# Substitutions in a minibinder against uroporphyrinogen decarboxylase

The surface covered by this binder consists of an exposed β-strand, a neighboring hydrophobic patch and a flanking helix with charged and polar side chains. It belongs to a uroporphyrinogen decarboxylase (URO-D) domain-containing protein from Pentapetalae. All structures and binding effects described here are computed estimates, not measurements.

Target sequence: PWEAFRTDRVIIFSDILTPLPAAFGVPFDIEEVRGPVIQSPIRDEDALKELHPIDLEKLNSVGESLKILRNEVGDKAAVLGFVGAPWTIATYIVKGGTTRTYTTIKSMYHTSPYVLETLLSHITEAITDYVIYQVKYGAHCIQIFDSWGGELPPHMREHWSKPYIKQVSLQSVFYNLSVYD

Starting binder, 72 residues: DFHLETLPVFDSDGRQVLELRSEDLRRIAAAPRPIEIRGFRARIRRDGDLYFLNLEDRDGNLTIVAFPARPQ

Here is the predicted structure of the unmutated complex.
């Protein structure tokens, strides 16, 4: 019966890093050894010009997968949505490759803080829209991953991570109130 | 209170790394400071119609789980 299905979770495995930046102007290429790689990272004011508002049509496969799964499972299993946190996605966009060094982004908050702040604000707006999109198409909850937080000392987290995560929650709440009434 | 009986938490590879019951969520919500639960430092807040659960592992990685405060 349905109780047997409740012990089996249904999960949409979406890449938490690459689909969203591609939807707002930061495309990736597939490399044989490294997989998805951003070849044109955002590191200066000129690169910021490549950013555009999120194009949800480019995320259509995620929405359709959620919709299909939600209809298939009903109340028998949870449908989970996923996305990276603003800082996590920013480190990926700035780094461009798969190396684990944080040298570039750490340099940027000293030398080009305006570029980094602008990028984080843009990502935050995109994440908010993407969270709302996933809920609209059937996700029961959304997990947001900040996988690089350990590379940021606590006082820097107060500046470069927490405010943007908080902004996602504020914008998501405001949207829900508008939609339901 | 929380409408979910259990809340699964996954890593970025899709593996389940934690499962919180309603009792766990109540303990987290009642605590004035983040609490340790099965290797994670946990804090929860409500903001409008959403709960935001913050889970920090020993490496400093943060997972935030957003879920409705009321049934959908």

The binder's sixth strand pairs with the target through backbone hydrogen bonds to Ile142, Ile144 and Asp146. Each variant is made from the working design, the best so far, and compared with it.

1. F10D is expected to weaken binding. Phe10, in the binder's first strand, rests against the target's Ile11, Leu80 and Phe82, and its backbone hydrogen-bonds to Gln143. With aspartate, no reliable binding arrangement emerges. A small, charged side chain probably covers this hydrophobic patch poorly and is costly to remove from water. Phe10 stays.

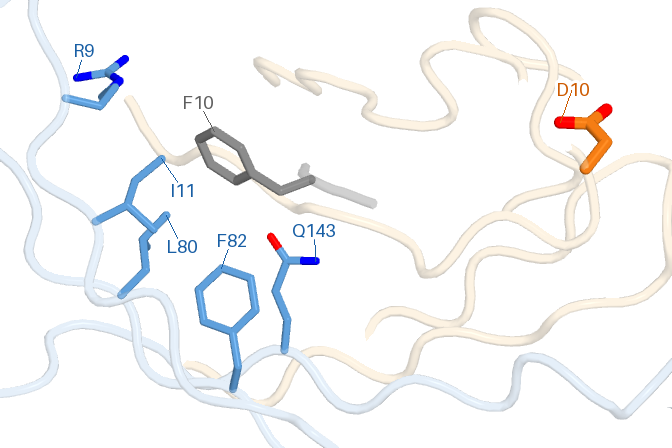
F10D laid onto the earlier design's pose near target Arg9, Ile11, Leu80, Phe82 and Gln143, with the old side chain gray, the new one orange and target residues blue. Each close-up shows one of several predicted models, with close polar atoms joined by dashes; the description keeps to bonds found in a majority of the models.

2. The E5Q variant shows essentially unchanged binding in the prediction. Glu5, in a binder loop, only grazes the target's Arg6, and glutamine finds no lasting partner. The binder's Gln72 gains a contact with target Tyr180. The negative charge at position 5 appears to contribute little, and the working design is unchanged.

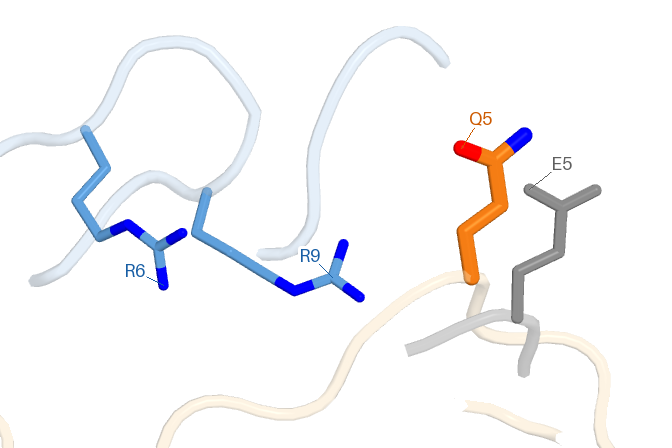
E5Q with target Arg6 and Arg9.

3. Together, F10W, F52Q and P68T reduce predicted affinity for the target. Binder Phe10 had covered the hydrophobic patch, Phe52 in the fifth strand had lain against target Ser169, and Pro68 in the sixth had brushed target His140. The variant cannot be placed with confidence. Tryptophan may be too bulky, or the more polar replacements may fit poorly, but the effects cannot be separated. None is kept.

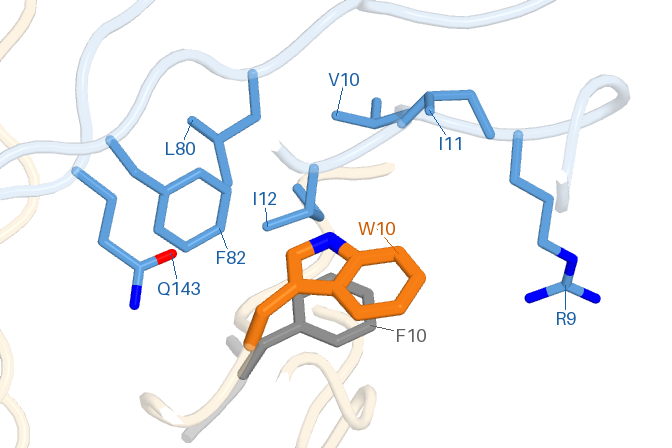
F10W with target Arg9, Val10, Ile11, Ile12, Leu80, Phe82 and Gln143.

4. D59E is expected to leave binding about as it is. Asp59, in a binder loop, skims the target's Gly150, while the longer glutamate skims Arg157. The binder settles somewhat differently, and its Gln72 gains a backbone hydrogen bond with target Arg70. Exchanging one marginal contact for another seems to matter little, and Asp59 remains.

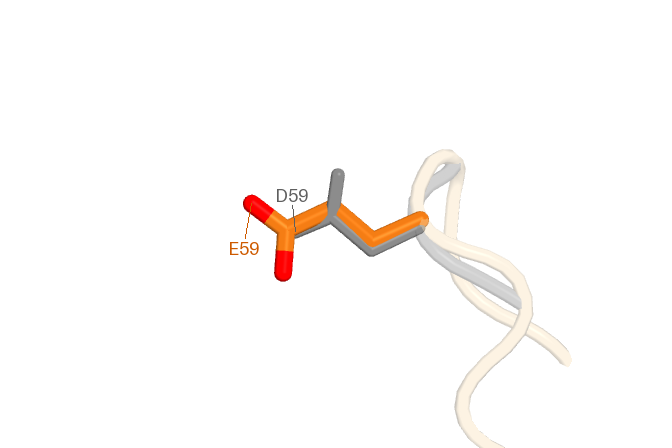
D59E, with the old binder laid onto the new pose and no target residue close enough to draw.

5. The variant combining E5K, E19L and N54E shows better predicted binding. Lys5 loses the faint contact with target Arg6, and Leu19, in the second strand, gives up a salt bridge to target Arg9. In the fifth strand, Glu54 just reaches target Lys166, where asparagine had no consistent partner. The binder's Arg43 also approaches Lys166, so Glu54 may offset their repulsion, but no single substitution can be credited. All three enter the working design.

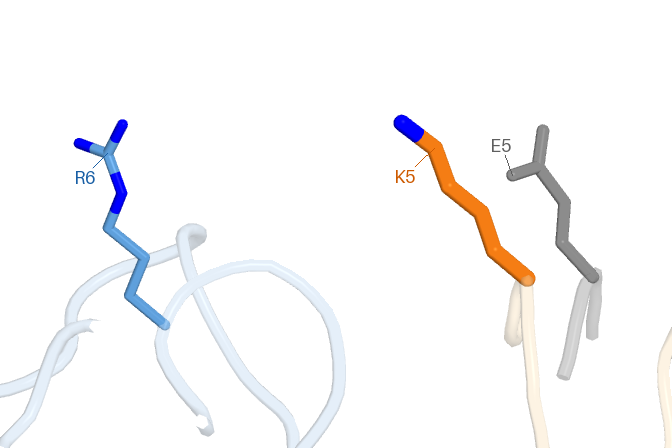
E5K with target Arg6.

6. The L62R substitution reduces predicted affinity. Leu62, in the binder's sixth strand, lies against target Ile165 and makes a backbone hydrogen bond with Asp146. With arginine, the position of the binder becomes uncertain. The likely difficulty is a positive charge at a nonpolar contact, close to the target's Lys162 and Lys166. Leucine is retained.

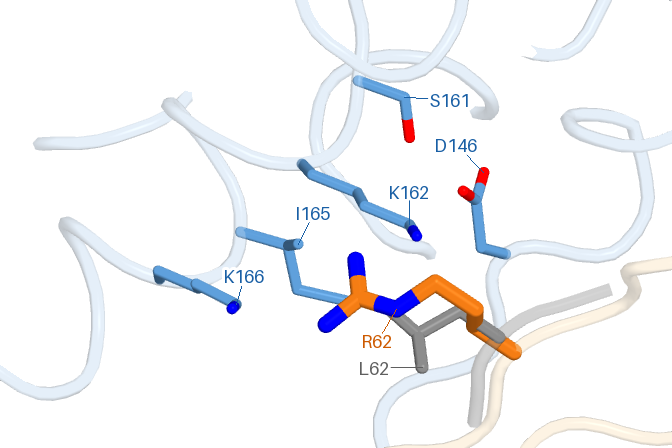
L62R laid onto the earlier design's pose near target Asp146, Ser161, Lys162, Ile165 and Lys166.

7. F67L is expected to weaken binding. Farther along the same binder strand, Phe67 covers the target's Cys141, whereas the leucine variant yields no dependable complex. Both side chains are hydrophobic, which suggests that the size or flat shape of the ring matters. Phe67 stays.

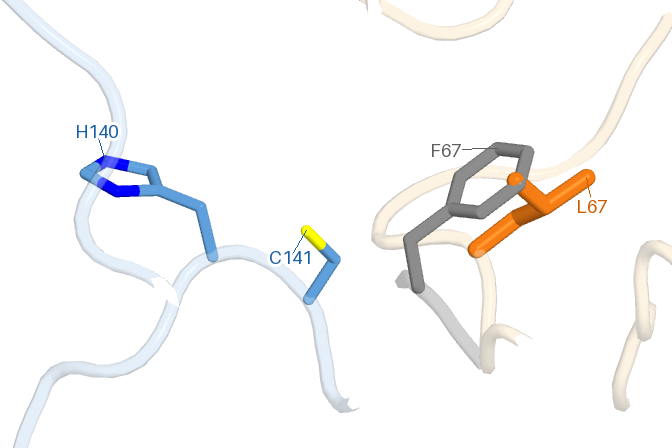
F67L laid onto the earlier design's pose near target His140 and Cys141.

8. The E56L variant shows poorer predicted binding. Glu56, in the binder's fifth strand, began paired with target Arg157 and now forms a salt bridge with Lys162. Leucine cannot replace this interaction and finds no regular partner. The binder moves, so that its Asn61 meets target Ser147, its Arg43 leaves Lys166 and its Ile64 loses side-chain contact with Ile144. The salt bridge may help position the paired strand, and Glu56 is kept.

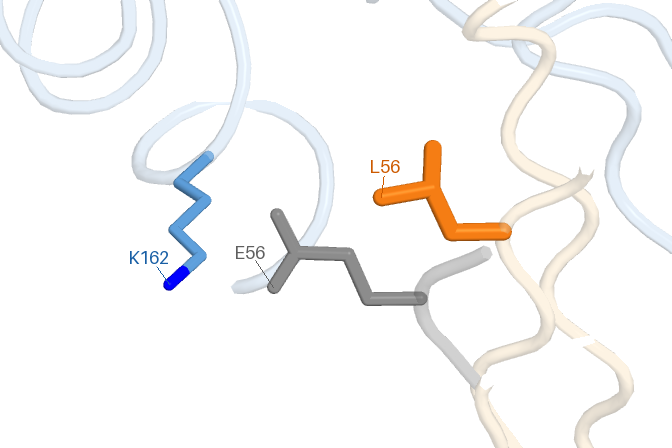
E56L with target Lys162.

9. In combination, R45M, E54A and I64D sharply reduce predicted affinity. Binder Arg45, in the fourth strand, had hydrogen-bonded to target Ser169, and Glu54 had been just within reach of Lys166. Ile64, in the sixth strand, had paired its backbone with target Ile144 and pressed against both Ile144 and Ile165. No credible binding arrangement remains. Burying aspartate between isoleucines is a plausible cause, although the other substitutions may contribute. All three are discarded.

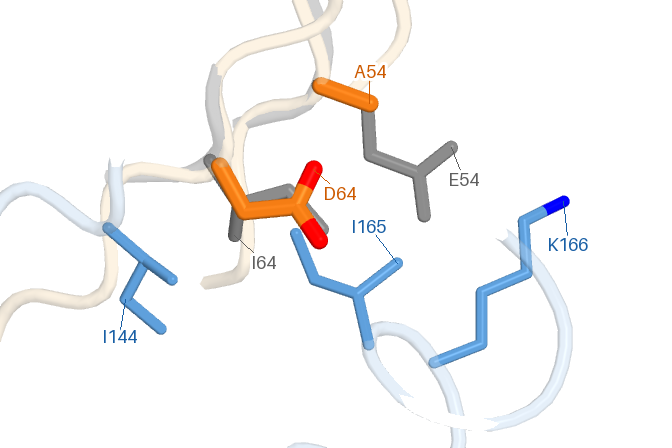
I64D and E54A laid onto the earlier design's pose near target Ile144, Ile165 and Lys166.

10. I64L is expected to improve binding. Leucine preserves the backbone pairing with target Ile144 and the contacts with Ile144 and Ile165, and it also reaches Val168. Branching farther from the backbone, it probably fills this hydrophobic site better. Elsewhere, binder Leu50 meets target Val135, and binder Asp59 gains a backbone hydrogen bond with Arg157. The improvement comes despite binder Leu62 losing its hydrogen bond with Asp146 and binder Glu56 approaching the similarly charged Glu158. Leu64 joins the working design.

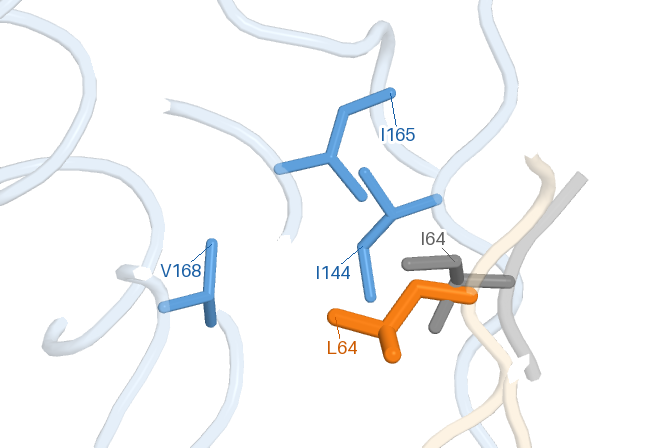
I64L with target Ile144, Ile165 and Val168.

11. The L7V variant shows better predicted binding. Leu7, in the binder's first strand, touches target Cys141, while the shorter valine makes no persistent contact. The contacts therefore do not explain the gain, though valine's preference for β-strands might help the binder's own fold. Val7 is carried forward.

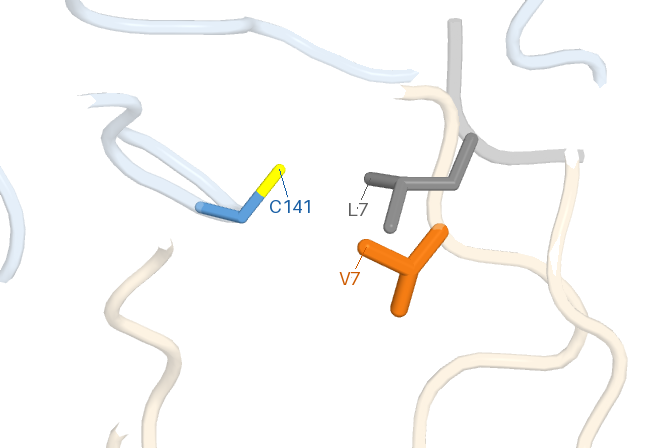
L7V with target Cys141.

12. The F67L substitution, now made alongside Leu64 and Val7, greatly reduces predicted affinity. Binder Phe67 still lies over target Cys141, and replacing it again leaves the complex poorly defined. The larger penalty may reflect greater reliance on the ring now that position 7 no longer touches Cys141, or simply a better design with more to lose. Phe67 is retained.

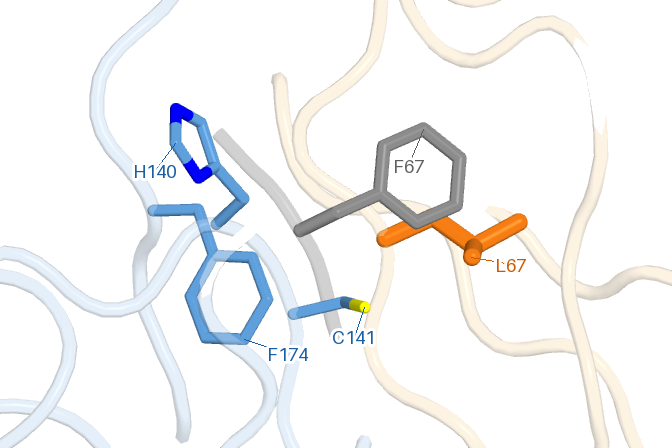
F67L laid onto the earlier design's pose near target His140, Cys141 and Phe174.

13. T63H is expected to weaken binding. Thr63, in the binder's sixth strand, sits against target Gln143, which histidine scarcely reaches. A new contact between binder Ser12 and target Ser147 does not compensate. Compact, β-branched threonine probably suits the paired strands better than an imidazole ring, and it stays.

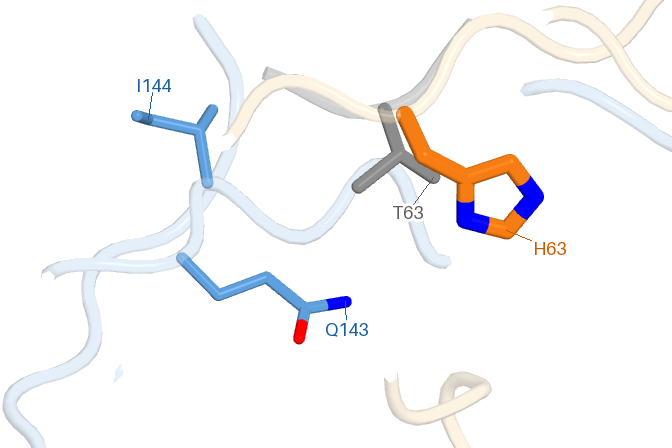
T63H with target Gln143 and Ile144.

14. The K5F variant shows poorer predicted binding. Lys5, in its binder loop, lightly touches the target's Glu3, while phenylalanine has no stable partner. So faint a contact explains little, but an exposed position may prefer polar side chains, consistent with the similar results for glutamate and glutamine earlier. Lys5 remains.

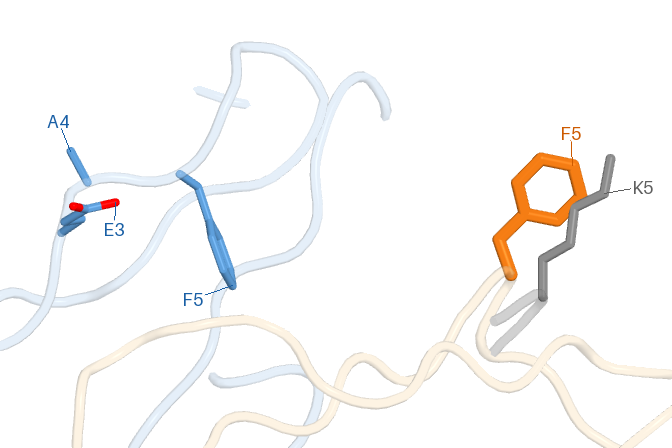
K5F with target Glu3, Ala4 and Phe5.

15. The D47A substitution enhances predicted affinity. Asp47, in the binder's fourth strand, originally hydrogen-bonded to target Ser169, but in the working design it simply rests against Ser172. Alanine keeps that contact. It may help by removing a charge that is partly shielded from water and has no partner on the target. Ala47 is adopted.

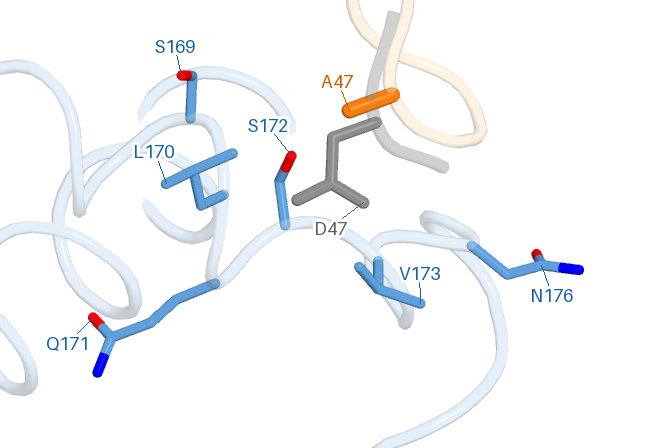
D47A with target Ser169, Leu170, Gln171, Ser172, Val173 and Asn176.

The best design overall carries E5K, L7V, E19L, D47A, N54E and I64L. It is predicted to bind far better than the starting design, and its interface is modelled with confidence.

Final binder: DFHLKTVPVFDSDGRQVLLLRSEDLRRIAAAPRPIEIRGFRARIRRAGDLYFLELEDRDGNLTLVAFPARPQ

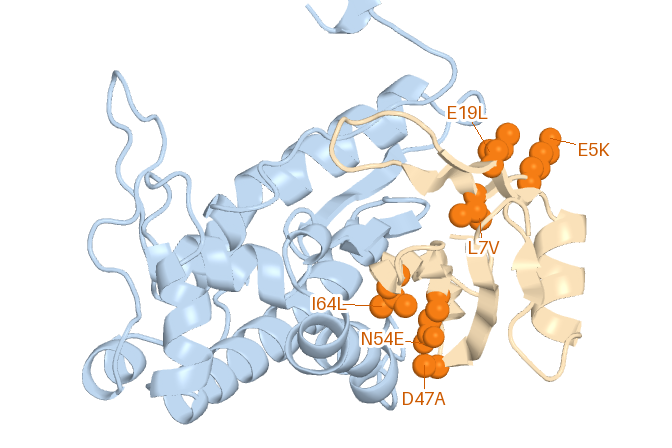
The whole final complex, with the target pale blue, the binder pale orange and side chains that differ from the start shown as orange spheres.

The predictions favor a binder that pairs its backbone with the target's Ile142 and Ile144, through binder positions 66 and 64, and surrounds this pairing with well-fitted hydrophobic side chains. These are phenylalanine at 10 for target Ile11, Leu80 and Phe82, leucine at 62 for Ile165, leucine at 64 for Ile144, Ile165 and Val168, and phenylalanine at 67 for Cys141. They also favor threonine at binder position 63 beside target Gln143, an acid at 56 for Lys162, a small uncharged residue at 47 against Ser172, and valine at 7. The changes to avoid, on this computed evidence, are charges at the hydrophobic contacts, leucine in place of the ring at 67 or the acid at 56, histidine at 63, and phenylalanine at the loosely engaged position 5.